Q: How can a binder grip a site that mixes greasy helical side chains with charged groups and exposed backbone? That is the problem posed by this Streptomyces integrase, or possibly one domain of it.

Target: MRFHPFPDDLVTAQRSWTATYEELAHPHATSTTLLRRRLLRLSVQLHFHPYWAHPRPAAGRAELRQLVREQRASRGRTA

Starting nanobody: QVQLQESGGGLVQAGGSLRLSCAASGNTSSILGMGWYRQAPGKEREFVAGILGDAAYYADSVKGRFTISRDNAKNTVYLQMNSLKPEDTAVYYCAAITTSSDFPYWGQGTQVTVSS

Predicted structure:
């Protein structure tokens, strides 16, 4: 299991953002106004999180996105 | 490749008001959002207020007292600080979130001092 430097609330926000983005992209999405509002709120949480205020954060936004993608892929390995 | 210049800090009595400005230059088309952080001596830098798209967000400690606004024509954000308290004393930093970097761009900071 790979360890990461990100606080748990930041990972949770990224996971929620990614799930909401994917839901909005779904061909049958029906609540697009609510989903877009949620994406904006989550984007604020992600972009203005205290983690980014450190002078030299151990890892960046691309690594955070990749971590969440890997976590989701491991859950869906055999379906 | 984004430069940020803060201004408007100073000394003010408790209950008073100040307006901070942050002007962005360079690759300003890459900016997704801008915000304000503050750092008191011996403390970690903390989020104060941010604007992303047309939406503004505030830390609980400043809600109702501080207002962030944006002038897109000037690539400038403002922080109107009302009902200032000694606890608001800090160096205030402007930050820009861009599509071109994994990390925020930071200004040099402007001192705000609230005396009783």
């Amino acid at each position: 299991m790979r360890f990461h430097p990100f606080p748990d609330d930041l990972v949770t926000a990224q996971r929620s953002w990614t799930a909401t983005y994917e839901e909005l992209a779904h061909p049958h999405a029906t609540s697009t106004t609510l989903l877009r509002r949620r994406l904006l709120r989550l984007s604020v949480q992600l972009h203005f999180h205290p983690y980014w205020a450190h002078p030299r954060p151990a890892a960046g936004r691309a690594e955070l996105r990749q971590l969440v993608r890997e976590q989701r892929a491991s859950r869906g390995r055999t379906a | 490749q984004v430069q940020l210049q803060e201004s408007g800090g100073g000394l003010v009595q408790a209950g008073g008001s100040l307006r901070l400005s942050c002007a962005a230059s360079g690759n300003t088309s890459s900016i997704l959002g801008m915000g304000w952080y503050r750092q008191a001596p011996g403390k970690e830098r903390e989020f104060v207020a941010g604007i992303l798209g047309d939406a503004a967000y505030y830390a609980d400690s400043v809600k109702g007292r501080f207002t962030i606004s944006r002038d897109n024509a000037k690539n400038t954000v403002y922080l109107q600080m009302n009902s200032l308290k000694p606890e608001d004393t800090a160096v205030y930093y402007c930050a820009a979130i861009t599509t071109s970097s994994d990390f925020p761009y930071w200004g040099q900071g402007t001192q705000v001092t609230v005396s009783s």

A: It has to cover the nonpolar surface while giving buried polar groups hydrogen-bond partners. All structures and binding effects here are computed, not measured. Each variant edits the template, meaning the best binder so far, and numbering is sequential along each chain, with no antibody scheme.

Q: What would you anticipate from aspartate 102 to serine with proline 104 to serine, in CDR3?

A: A predicted improvement, making this the template. Ser102 keeps aspartate's hydrogen bonds to the target's Arg61 and Ala62 backbone. Ser104 trades proline's contact with target Trp52 for a hydrogen bond to Arg61. That may outweigh contacts lost by the binder's Tyr37 and Phe103, though neither edit is tested alone.

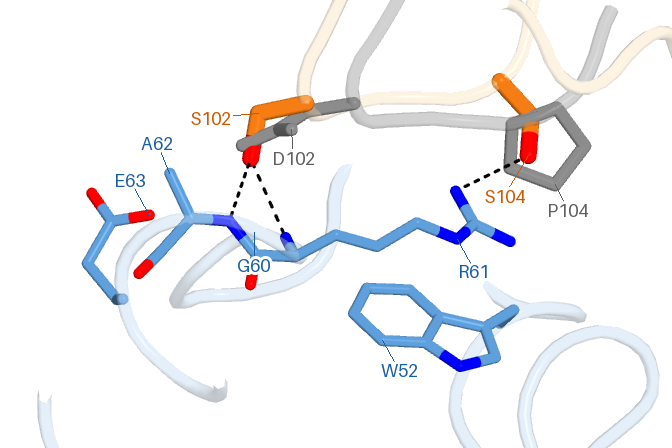
Aspartate 102 and proline 104 to serine, with old side chains gray, new ones orange, and target residues, including Trp52 and Arg61, blue. Only one of the repeated predictions is pictured each time, with dashes for its possible hydrogen bonds; the text goes by what most predictions agree on, which may be fewer bonds.

Q: How would you classify glycine 33 to alanine, serine 100 to glycine and serine 101 to aspartate?

A: Affinity-enhancing in the model, and all three carry forward. In CDR1, Ala33's methyl group reaches target Phe48, where glycine has no steady contact. That is a plausible cause, since positions 100 and 101 make no lasting contact before or after.

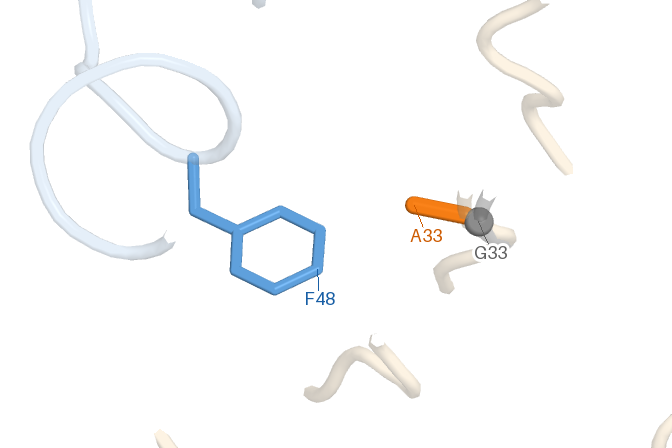
Glycine 33 to alanine, beside target Phe48.

Q: Could leucine 52 to isoleucine with serine 102 to aspartate give a tighter hold?

A: No, a looser hold is predicted. In CDR2, Ile52 adds target Val44 and Phe48 to leucine's Leu40 and Ser43 contacts. But Asp102 loses serine's side-chain hydrogen bonds to the target's backbone and Glu63, whose negative charge may repel it.

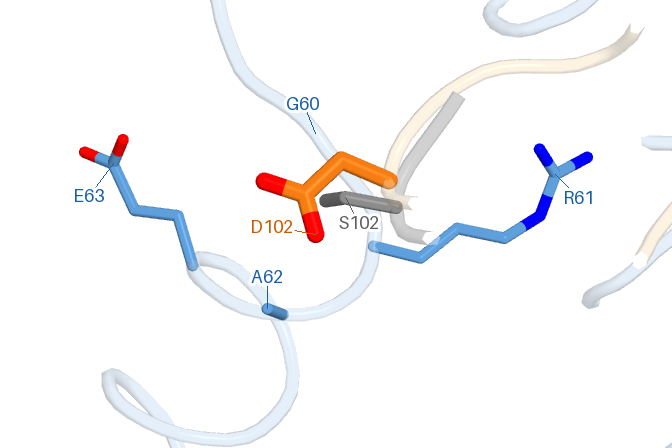
Serine 102 to aspartate, near target Arg61, Ala62 and Glu63.

Q: Is changing both serine 102 and phenylalanine 103 to tryptophan likely to strengthen binding?

A: No, it is expected to weaken it greatly, and no reliable bound arrangement emerges. In the template, both residues lie against target Gly60, with binder Phe103 also covering target Pro57 and Ala59. Two bulky indoles may simply not fit.

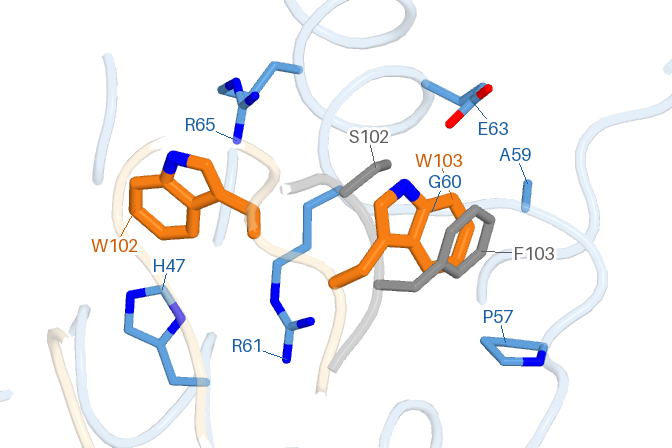
Serine 102 and phenylalanine 103 to tryptophan, overlaid on the template's pose near target Pro57, Gly60 and Arg61.

Q: Sort isoleucine 51 to tryptophan with leucine 52 to isoleucine: stronger binder, weaker binder or no change?

A: No real change is predicted, so the template stays. Either residue at 51 only grazes target Phe48. Ile52 keeps target Ser43 and exchanges Leu40 for His47 and Phe48, apparently an even trade.

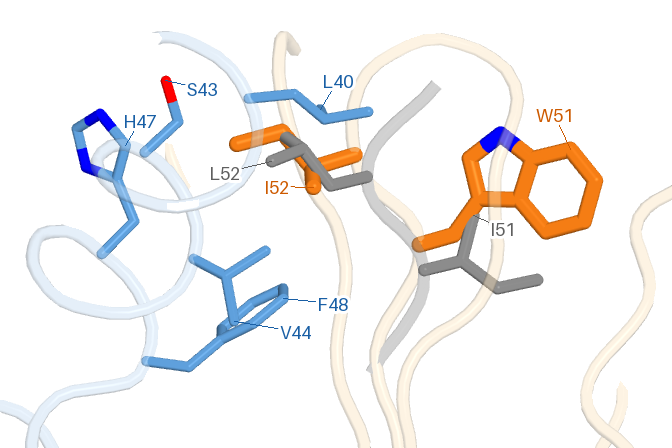
Isoleucine 51 to tryptophan and leucine 52 to isoleucine, near target Ser43, His47 and Phe48.

Q: What would you expect from phenylalanine 103 to leucine with serine 104 to alanine?

A: A decline in predicted binding. Leu103 still touches target Pro57 but no longer Ala59 or Gly60, and Ala104 lacks the hydroxyl that bonds to target Arg61. Either loss could be responsible.

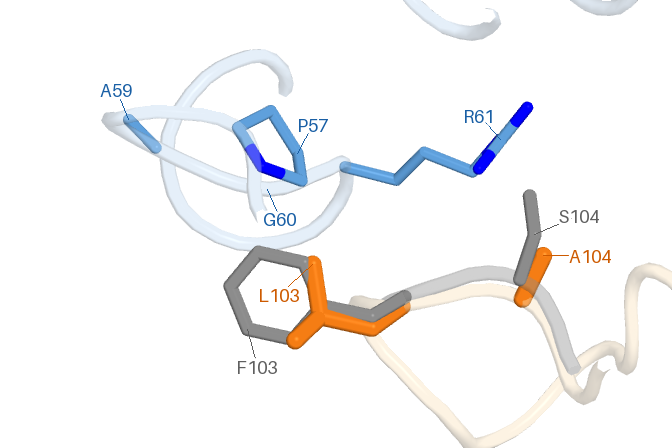
Phenylalanine 103 to leucine and serine 104 to alanine, near target Pro57 and Arg61.

Q: How does phenylalanine 103 to tyrosine with serine 104 to valine classify?

A: Strongly affinity-reducing, by prediction. The binder cannot be placed with confidence, so new contacts are unknown. Valine's side chain cannot hydrogen-bond to target Arg61, and tyrosine's hydroxyl might crowd the target loop that phenylalanine covers.

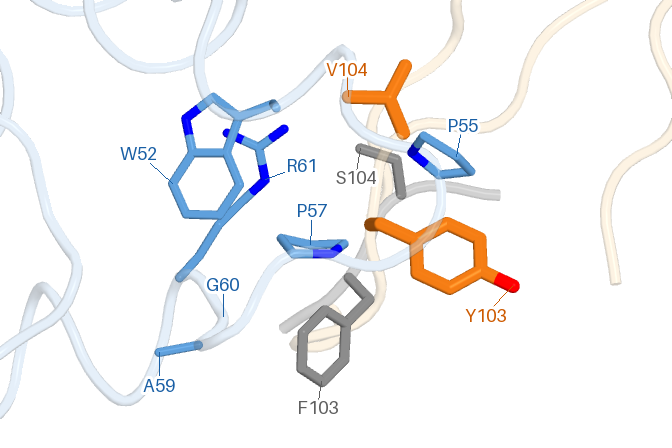
Phenylalanine 103 to tyrosine and serine 104 to valine, near target Pro57, Ala59 and Arg61.

Q: Could glycine 53 to arginine with aspartate 101 to glycine tighten the hold?

A: Yes, the modelled hold is tighter, and this becomes the template. Neither old residue has a steady contact. Arg53 only brushes target Leu40, but the backbones of binder Gly100 and Gly101 now hydrogen-bond to target Arg65. Binder Ser102 gains a backbone bond to target Arg61, and binder Leu32 meets target His47. Glycine's flexibility may let CDR3 settle closer, although the edits' effects cannot be separated.

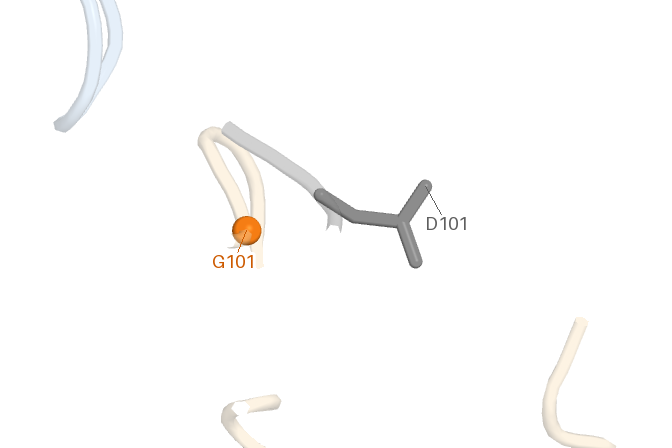
Aspartate 101 to glycine, with no target residue near enough to draw.

Q: Is leucine 52 to phenylalanine with alanine 56 to glycine likely to strengthen binding?

A: Yes, the prediction says so, and both join the template. Where Leu52 now touches only target Ser43, Phe52 spans Leu40, Ser43, His47 and Phe48. Binder Ala33 also gains target His47. A broad ring plausibly suits this helical face, while position 56, with no steady contact either way, could act indirectly.

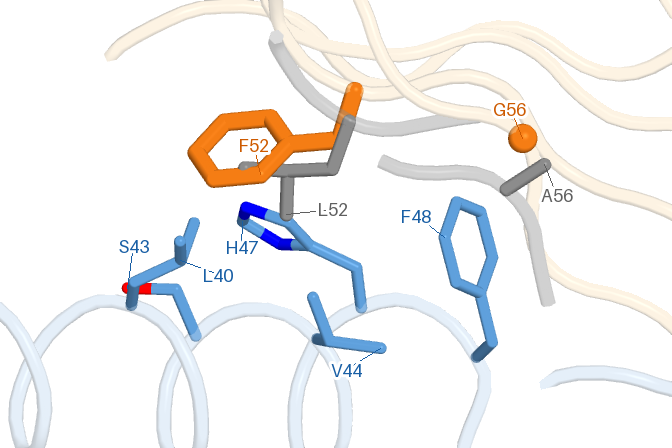
Leucine 52 to phenylalanine and alanine 56 to glycine, near target Leu40, His47 and Phe48.

Q: Which bin takes alanine 33 to leucine, isoleucine 97 to tyrosine and glycine 101 to tyrosine?

A: Much weaker binder, as computed, with no dependable pose. The template's Ala33 sits against target His47 and Phe48, its Ile97 against His47 and Arg61, and its Gly101 bonds to Arg65. Enlarging all three probably overfills the interface.

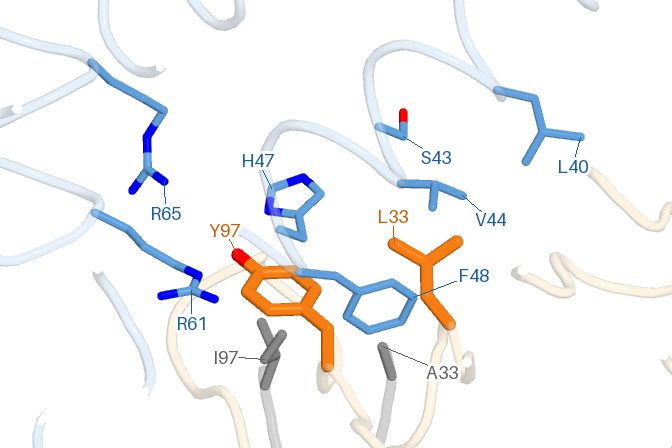
Alanine 33 to leucine and isoleucine 97 to tyrosine, near target His47, Phe48 and Arg61.

Q: What would you anticipate from threonine 28 to isoleucine with alanine 55 to aspartate?

A: Essentially no change in predicted binding, so neither is kept. These CDR1 and CDR2 positions have no stable target contact before or after. Binder Ser102 picks up target Gly60 without evident benefit.

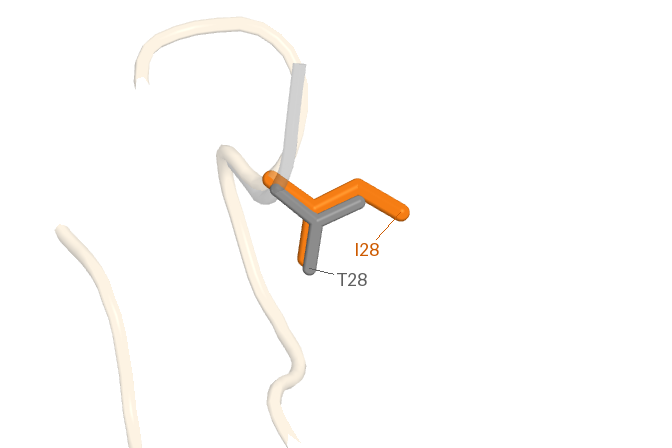
Threonine 28 to isoleucine, with no target residue close enough to show.

Q: How would you classify phenylalanine 52 to serine with glycine 101 to arginine?

A: Sharply affinity-reducing in the model, which finds no trustworthy complex. Serine is too small to replace the ring on the target helix, and arginine may bring positive charge near target Arg65. Both could hurt.

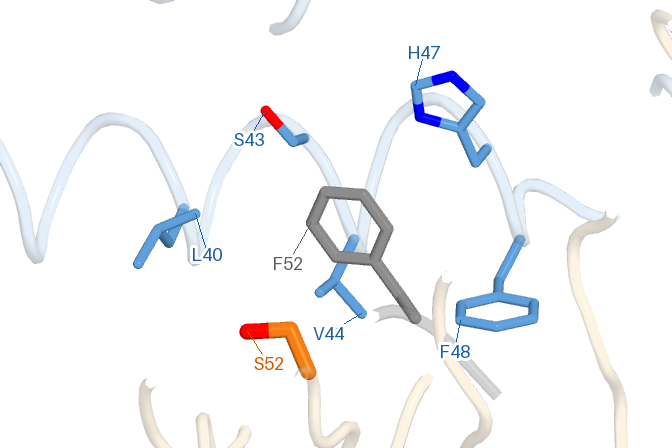
Phenylalanine 52 to serine, near target Leu40, His47 and Phe48.

Q: Could phenylalanine 52 to histidine with glycine 100 to methionine grip more tightly?

A: No, the predicted grip is far looser. The smaller, more polar His52 retains only target His47. Met100 keeps its backbone bond to target Arg65, but binder Gly101 loses its own, and binder Leu32 leaves target His47.

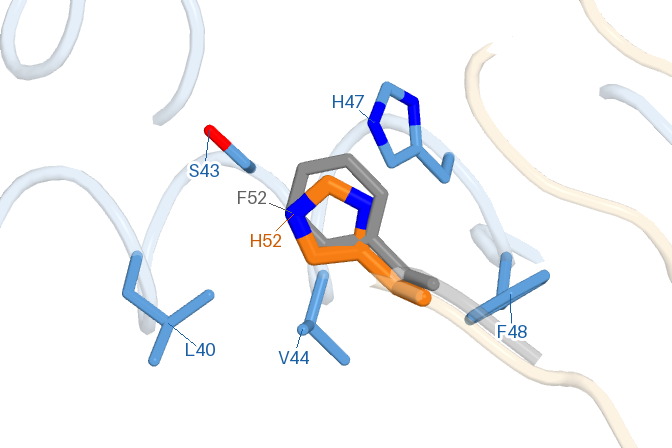
Phenylalanine 52 to histidine, near target Ser43, His47 and Phe48.

Q: Is phenylalanine 52 to glutamine with glycine 100 to aspartate likely to strengthen binding?

A: No, computed binding is far weaker. Gln52 touches only target Leu40, and the backbone bonds to target Arg65 vanish. The binder's Leu32 and Arg45 lose contacts too, which its Ala55 reaching Leu40 evidently cannot offset.

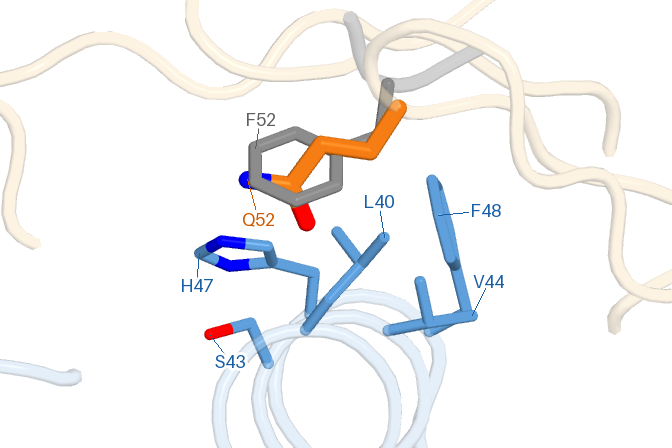
Phenylalanine 52 to glutamine, near target Leu40, Ser43 and His47.

Q: Where would you sort leucine 32 to glutamine with arginine 53 to histidine?

A: Under no predicted change, and the template stands. Gln32 rests on target His47 as leucine does, and His53, like arginine, only skims target Leu40.

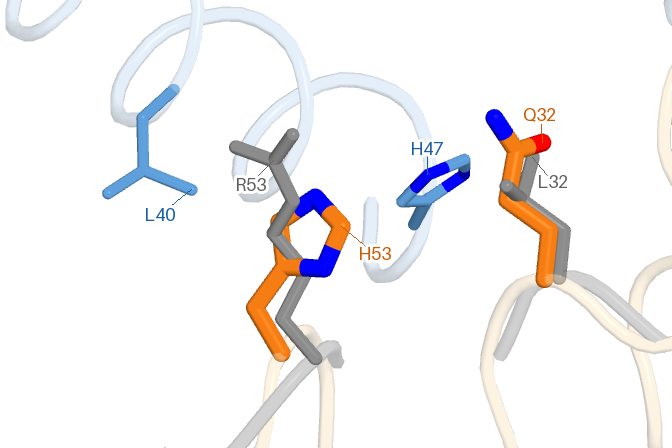
Leucine 32 to glutamine and arginine 53 to histidine, near target Leu40 and His47.

Q: What would you expect from glycine 101 to serine with serine 104 to asparagine?

A: About the same modelled binding, so neither carries forward. Asn104 keeps the bond to target Arg61 and adds one to target Trp52's backbone. That may balance the losses, which include the binder's backbone bonds to target Arg65.

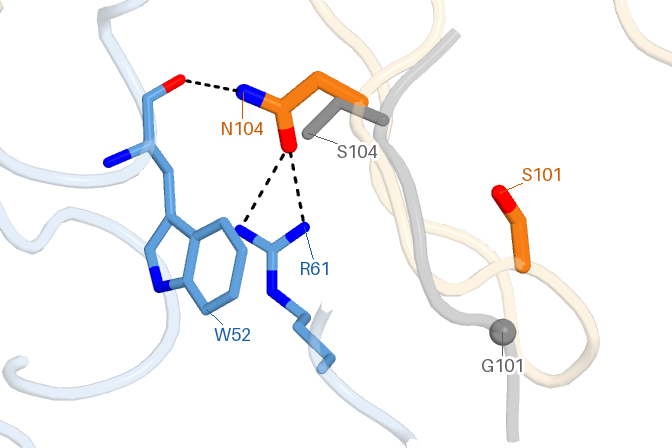
Glycine 101 to serine and serine 104 to asparagine, near target Trp52 and Arg61.

Q: Which design comes out best overall?

A: The template carrying Ala33, Phe52, Arg53, Gly56, Gly100, Gly101, Ser102 and Ser104. It is predicted to bind far better than the start, with a confidently modelled interface.

Its sequence: QVQLQESGGGLVQAGGSLRLSCAASGNTSSILAMGWYRQAPGKEREFVAGIFRDAGYYADSVKGRFTISRDNAKNTVYLQMNSLKPEDTAVYYCAAITTGGSFSYWGQGTQVTVSS

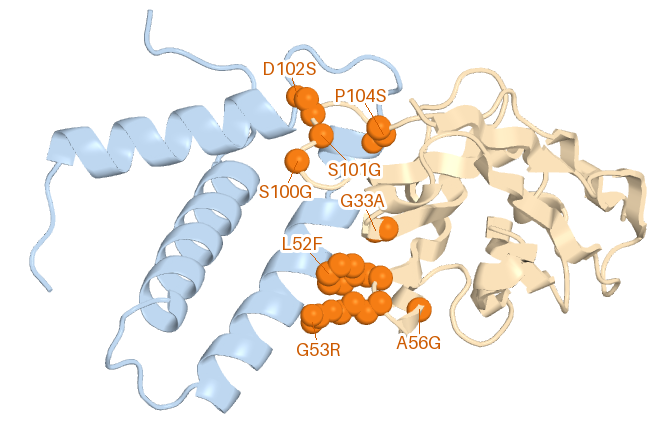
The final complex, target pale blue and binder pale orange, with side chains that differ from the start as orange spheres.

Q: So what does this target want from a binder?

A: On the target helix from Leu40 to Phe48, the predictions favor nonpolar cover: a broad hydrophobic ring at binder position 52 and a small alanine at 33, supported by the binder's Phe47, Tyr57 and Ile97.

From target Pro57 to Arg65, they favor a close-fitting CDR3. That means glycines at 100 and 101 offering backbone to Arg65, serine at 102, phenylalanine at 103, and a small hydrogen-bonding residue, serine or asparagine, at 104.

They disfavor polar replacements at binder position 52, aspartate at 102, nonpolar residues at 104, and extra bulk at 33, 97, 102 or 103, while positions 28, 32, 53 and 55 look tolerant. Because the edits come in groups, each single-position preference remains an inference.